Nanobody variants against an alphaproteobacterial phosphohistidine phosphatase

Target, phosphohistidine phosphatase from Alphaproteobacteria: MKTLTLLRHAKAGWGERGSPDFDRPLNEKGRRAARAMGRAMRDAALGFDLVVASPAARVTETLEGAGEGYGTAFDPVWDRRAYLAAPEVLLEIVQATDDAVDTLLIVGHNPGLELLTLHLTSEEDGGELRAAVLEKYPTGTLAEIHLPVDRWRDAAEGKGTLRRFLRPRDLDAALGPDGD

Starting nanobody (VHH), numbered sequentially along the chain: QVQLQESGGGLVQPGGSLRLSCAASGFTFSEYIMYWVRQAPEKGLEWVSTIGLTDRFIYYKDSVKGRFTVSRDNAKNTLYLQMNSLKPEDAAQYYCAKDPGGDYYDPLDDDYFAYRGQGTQVTVSS

Here is the predicted structure of the unmutated complex.
């Protein structure tokens, strides 16, 4: 059994005019959501053998805030390929993961995370949670996929079950979408 | 720099078929997620379909699922939309769109699809 958790960075603000997208920081709502998600991960006793993260500022800041809520800092492997990655690239990262890892967290960007979540889970087993992903995968949102495989390279279309889909609005109504 | 050119629209009867094409240049086509979106008169842009870097990641709006098929030919830098069993509600200007990166915008936001062509008109009527 392998567990893949996908976290979309929290809500970003505007960067300074002319600044690269890579450097866009979280806004205040995003910082609050990151801390709330960190607390949620702690309260659910989620643990990760490996964290792989896009090095973009908004991902870095999401992990910093989540670490505050979680109670200890996350120690990610920074992988530039995860920056704005298409789902094919994210799947390659997943499938290349060392099989000694049982619990993998990837922190990154849409649309890659949403599309990978839909790819790895089946419509038949997705239920209410998968319907929520199809509707929207907001910033600051965590999806947990259980893959009944012994090796990460065997992660494939439809093999997983979506076991959690936690959005900021699920943690605190004030963090919900309002046309954000 | 980014150039997208849609073609293949036209007038068809309900139940008819059309095949849209989108010629891409000015960027490395095979490295980007591509979309089909449409706009009916006096309405906003509506997402229709998403295709990943290859045909392994394909998704459709519910109302077109089973009737429309998106595909891409990375060697020819071309995106396709095969539309079957067309209905009056499918009538719209159809655009192909390049993933802008940045993941700042909601896919339903018009700015998210800023990298699109001039579109091709699909009319479904007697």

Every structure and binding effect described here is computed rather than measured.

Design 1. Introducing p.Tyr112Phe into the binder leaves its predicted affinity about the same. Tyr112, in the CDR3 loop, only grazes target Pro111, and phenylalanine, which retains the ring without the hydroxyl, makes no lasting contact. The hydroxyl appears to contribute little, and the starting nanobody remains the parent sequence, on which the next edit is made.

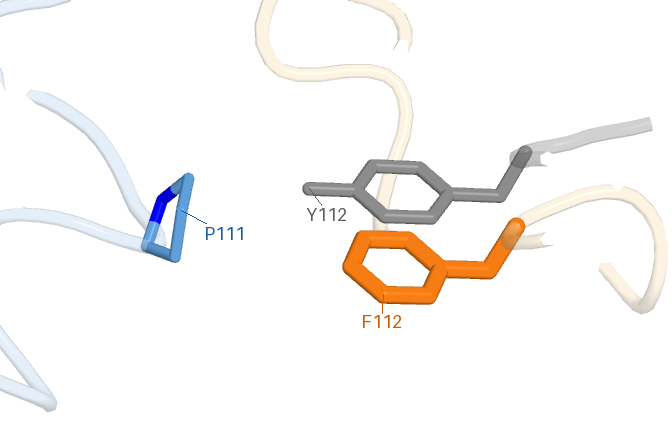
Binder edit p.Tyr112Phe beside target Pro111, with the old side chain in gray, the new one in orange and the target residue in blue. In every panel, a dashed line is a polar contact in that particular model; only those that persist from model to model count as bonds in the text.

Design 2. The predicted affinity with p.Asp99Ala roughly equals that of the parent sequence. Asp99 of CDR3 rests against target Pro111, which the shorter alanine scarcely reaches. The binder also shifts, so that its Pro107 meets target Trp14 and its Tyr112 forms a hydrogen bond with target Asn110. These new contacts may offset the lost packing. The edit is not kept.

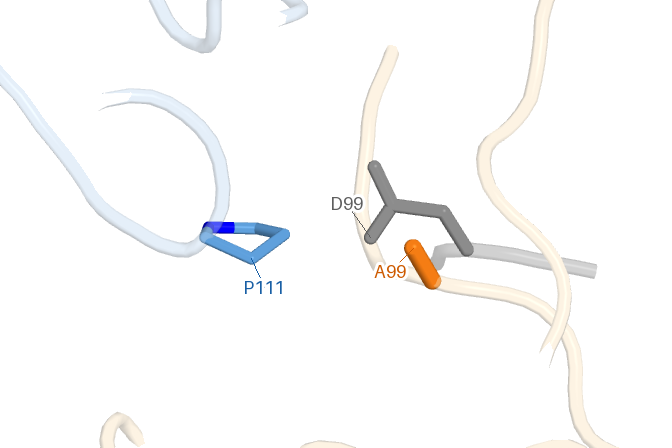
Binder edit p.Asp99Ala, shown with target Pro111.

Design 3. The p.Tyr105Arg edit boosts predicted affinity for the target. Tyr105 of CDR3 has no consistent partner, whereas the arginine lightly brushes target Trp14 and Arg24. A guanidinium group can interact favorably with a tryptophan ring, but this contact is marginal and brings two positive charges close together, so it explains the gain only in part, if at all. The edit enters the parent sequence.

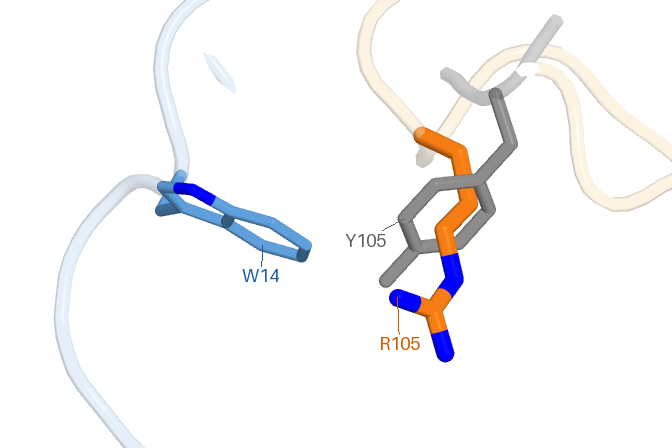
Binder edit p.Tyr105Arg, shown with target Trp14.

Design 4. Against the target, the p.Pro107Ser form is predicted to perform on a par with the parent sequence. Neither residue holds a contact from this CDR3 position, although binder Ile33 gains packing against target Leu115 elsewhere. Exchanging the rigid proline ring for a small polar side chain seems to matter little to the loop, and proline stays.

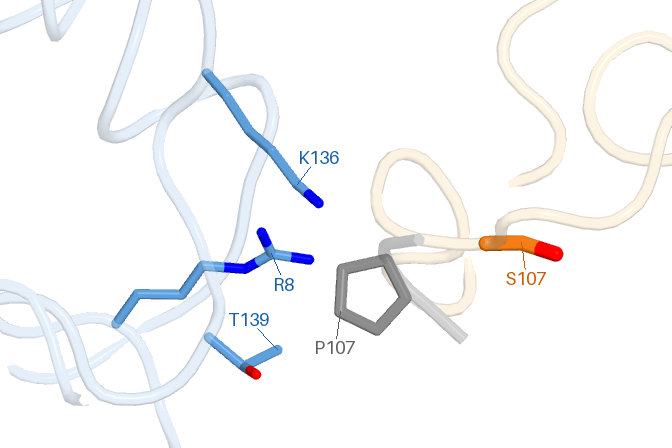
Binder edit p.Pro107Ser, shown with target Arg8, Lys136 and Thr139.

Design 5. With p.Asp111Asn in place, the binder is expected to bind the target better. This CDR3 residue has no stable contact with the target before or after, so direct contacts do not explain the result. Asparagine preserves the size of aspartate while removing its negative charge, which might alter the electrostatics or the preferred shape of the loop. The edit is carried forward with p.Tyr105Arg.

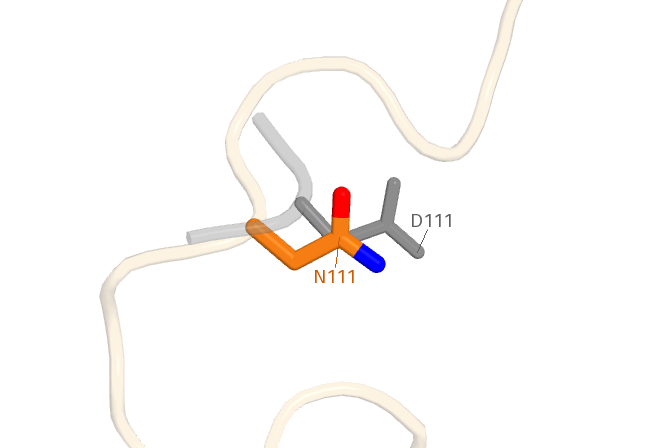
Binder edit p.Asp111Asn, with no target residue near enough to be drawn.

Design 6. Introducing p.Phe57Asn lowers predicted affinity sharply. In the parent sequence, the ring of CDR2 residue Phe57 lies against target Pro87, Glu88, Leu91 and His119, all in helices. The variant cannot be placed reliably on the target, so its contacts are unknown. A small polar amide is probably a poor substitute for a broad nonpolar face on this patch, and Phe57 is retained.

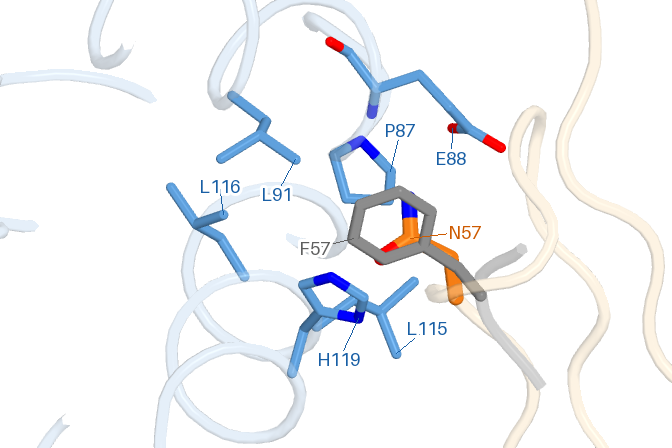
Binder edit p.Phe57Asn, laid onto the earlier design's pose, with target Pro87, Glu88, Leu91, Leu115, Leu116 and His119.

Design 7. The computed affinity conferred by p.Tyr59Thr exceeds that of the parent sequence. Tyr59 of CDR2 hydrogen-bonds to the backbone of target Leu115 and His119 and packs against both, as well as Leu118. Threonine keeps only the packing with Leu118, so the gain comes despite lost contacts. One possible reading is that a compact, branched side chain lets the binder settle against this helical surface more easily than a bulky ring does. The edit joins the parent sequence.

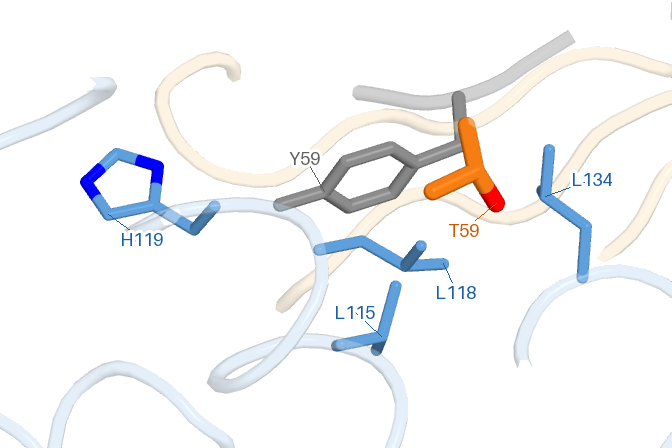
Binder edit p.Tyr59Thr, shown with target Leu115, Leu118, His119 and Leu134.

Design 8. The p.Phe57Leu edit severely compromises predicted affinity. Binder Phe57 still covers target Pro87, Glu88, Leu91 and His119 in the parent sequence, and the leucine variant yields no trustworthy model of the complex. Since nonpolar leucine and polar asparagine both fare badly, hydrophobicity alone seems insufficient, and the size and flatness of the ring probably matter. The edit is dropped.

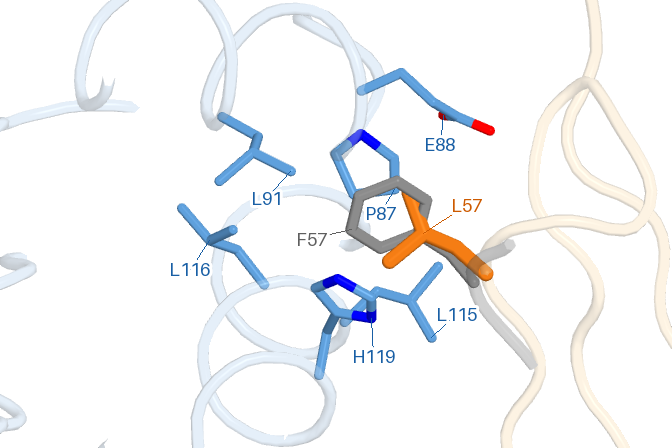
Binder edit p.Phe57Leu among target Pro87, Glu88, Leu91, Leu115, Leu116 and His119.

Design 9. The p.Leu53Lys form is predicted to perform far worse than the parent sequence. Leu53 of CDR2 sits against target Ala86 and Glu88, and its backbone hydrogen-bonds to Glu88. With lysine, no dependable binding arrangement emerges. A nearby glutamate does not guarantee a useful salt bridge: the position probably calls for nonpolar packing, and partly burying a charge is costly. Leucine stays.

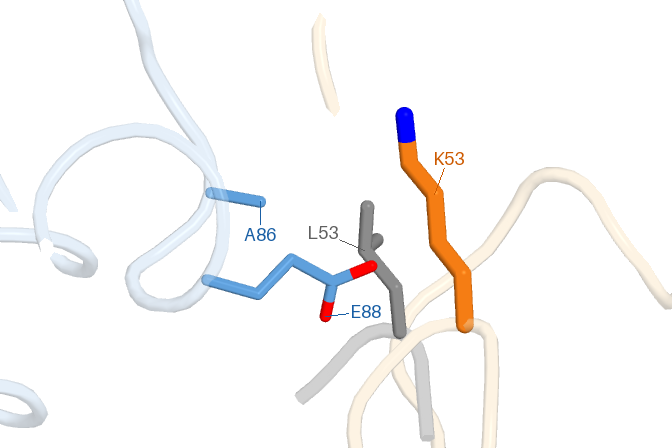
Binder edit p.Leu53Lys beside target Ala86 and Glu88.

Design 10. With p.Pro107Met in place, the binder is expected to bind about as well as before. Methionine offers a longer, flexible nonpolar side chain, but like the proline it finds no steady partner on the target. Added hydrophobic surface presumably earns nothing unless something packs against it. The parent sequence is unchanged.

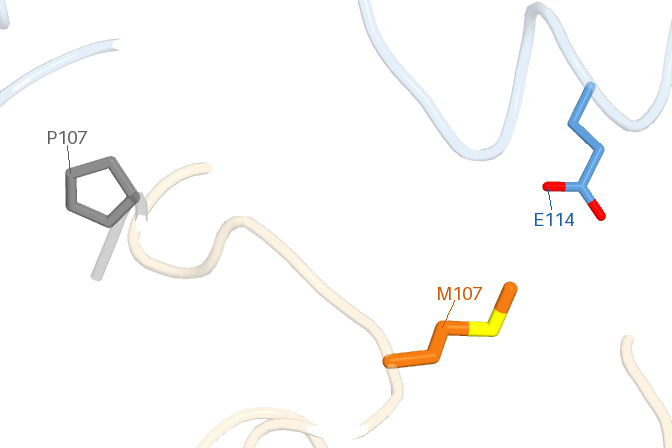
Binder edit p.Pro107Met, with the old binder laid onto the new pose and target Glu114 drawn.

Design 11. Introducing p.Tyr112Arg keeps predicted affinity roughly level. The binder trades a glancing contact with target Pro111 for an equally faint one with target Glu114. Arginine and glutamate are complementary in charge, but they appear to meet too loosely to give an advantage. Tyr112 is retained, though the position tolerates both phenylalanine and arginine.

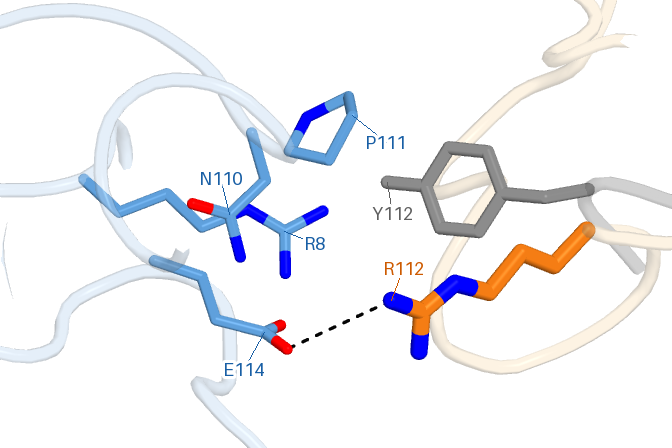
Binder edit p.Tyr112Arg, shown with target Arg8, Asn110, Pro111 and Glu114.

Design 12. The modelled affinity conferred by p.Gly102Ala surpasses that of the parent sequence. Gly102 of CDR3 skims target Asp21 and Leu84, and alanine extends these light contacts to Tyr83. Binder Arg105 also no longer lies close to the like charge of target Arg24. The gain could come from the added methyl group, from a less flexible backbone or from relief of that repulsion, and this design cannot separate them. The edit is carried forward.

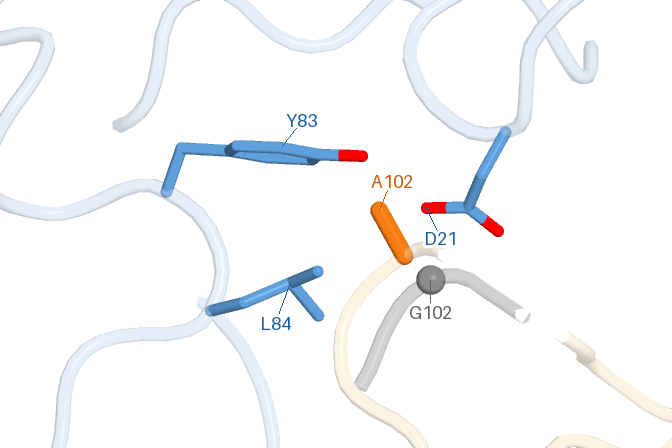
Binder edit p.Gly102Ala beside target Asp21, Tyr83 and Leu84.

Design 13. The p.Ile33Phe edit greatly weakens predicted binding. Ile33 of CDR1 fits against target Ala86, Pro87 and Pro111, while the phenylalanine variant has no convincing position on the target. Both side chains are nonpolar, which points to shape as the likely cause: a surface of alanine and prolines has little freedom to make room for a larger, rigid ring. Isoleucine stays.

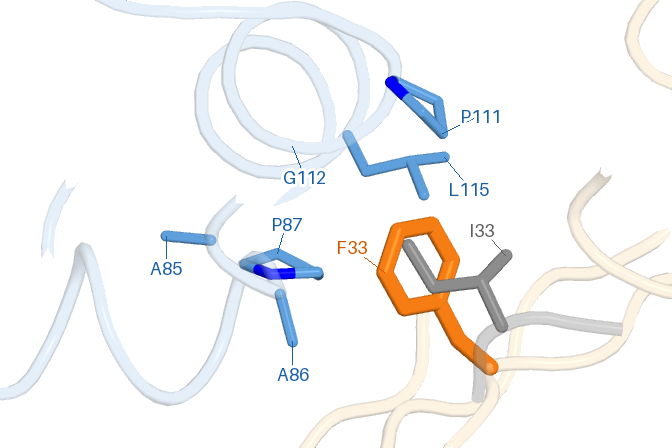
Binder edit p.Ile33Phe among target Ala85, Ala86, Pro87, Pro111, Gly112 and Leu115.

Design 14. Against the target, the p.Phe113Tyr form is predicted to perform much like the parent sequence. Neither ring engages the target consistently from this position near the end of CDR3. The added hydroxyl apparently finds neither a partner nor an obstacle, and the edit is set aside.

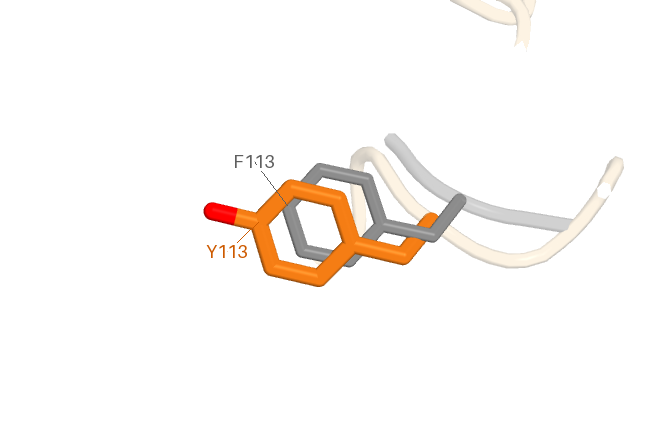
Binder edit p.Phe113Tyr, with no target residue close enough to appear.

Design 15. With p.Tyr104Lys in place, expected binding is about the same. Tyr104 of CDR3 lies against target Trp14 and Arg24 in the starting design, but it has no persistent contact in the current parent sequence, and neither does lysine. Elsewhere, binder Asp99 gains packing against target Pro111 without evident benefit. The tolerance probably reflects how little position 104 now engages the target. The edit is not kept.

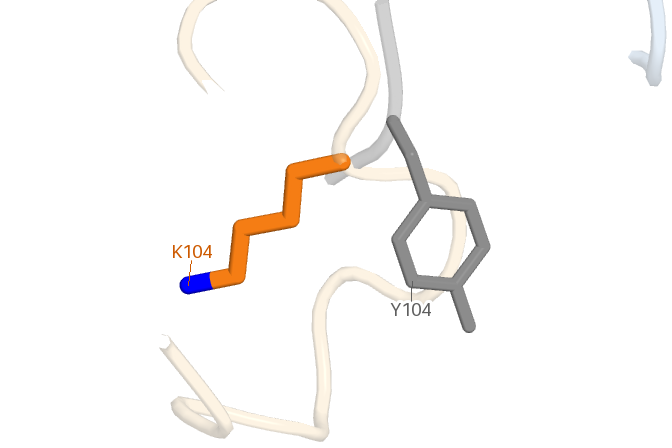
Binder edit p.Tyr104Lys, with no target residue within drawing range.

Design 16. Introducing p.Pro107Ser, this time into the later parent sequence, again leaves predicted affinity about level. Binder Pro107 now rests against target Trp14, and serine gives up that contact. The neighboring binder residue Leu108 moves onto Trp14 instead, which may compensate by supplying another nonpolar surface for the indole ring. Proline is retained.

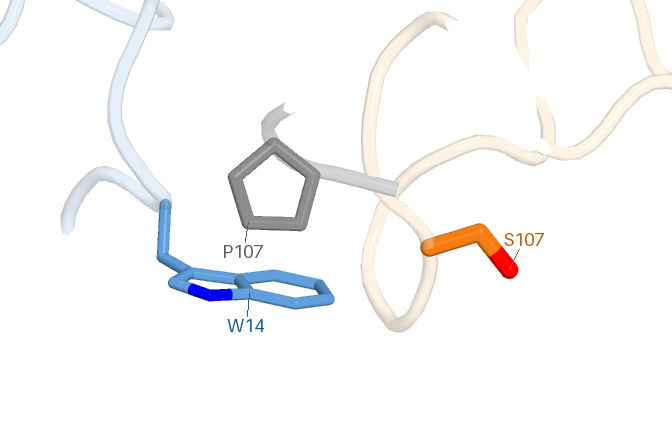
Binder edit p.Pro107Ser, with the old binder laid onto the new pose and target Trp14 drawn.

The best design overall is design 12, which carries p.Tyr59Thr/p.Gly102Ala/p.Tyr105Arg/p.Asp111Asn and is predicted to bind far better than the starting nanobody, with a confidently modelled interface.

Its sequence is: QVQLQESGGGLVQPGGSLRLSCAASGFTFSEYIMYWVRQAPEKGLEWVSTIGLTDRFITYKDSVKGRFTVSRDNAKNTLYLQMNSLKPEDAAQYYCAKDPGADYRDPLDDNYFAYRGQGTQVTVSS

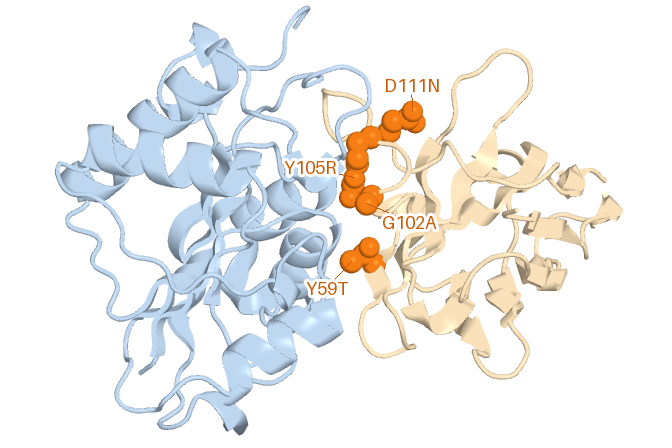
The whole final complex, with the target in pale blue, the binder in pale orange and the side chains that differ from the start as orange spheres.

For this target, the predictions favor a closely fitted nonpolar core from CDR1 and CDR2, set against the surface around target Ala86, Pro87 and Glu88. They prefer a branched aliphatic isoleucine at binder position 33, an uncharged leucine at 53 and an aromatic phenylalanine at 57. Beside these, compact threonine is preferred to tyrosine at 59, where it meets target Leu115 and Leu118 in the final model. Hydrogen bonds from binder Thr54 and the Leu53 backbone to target Glu88, and from the binder Arg56 backbone to target His119, accompany the packing.

Other contacts in the final model are untested by edits. Binder Trp47 and Thr50 lie against target Leu134 and Leu115, respectively. Salt bridges join binder Lys65 to target Glu123, binder Asp109 to target Arg24, and binder Asp110 to target Arg8 and Lys136.

In CDR3, the predictions favor alanine at 102, arginine at 105 and neutral asparagine at 111. These residues touch the target lightly at most, so they may act through the shape and charge of the loop. Binder positions 99, 104, 107, 112 and 113 accept the replacements tried without clear gain or loss. The edits to avoid, by these predictions, are those that disturb the core: a bulky ring at 33, a positive charge at 53, or a smaller, nonaromatic side chain at 57.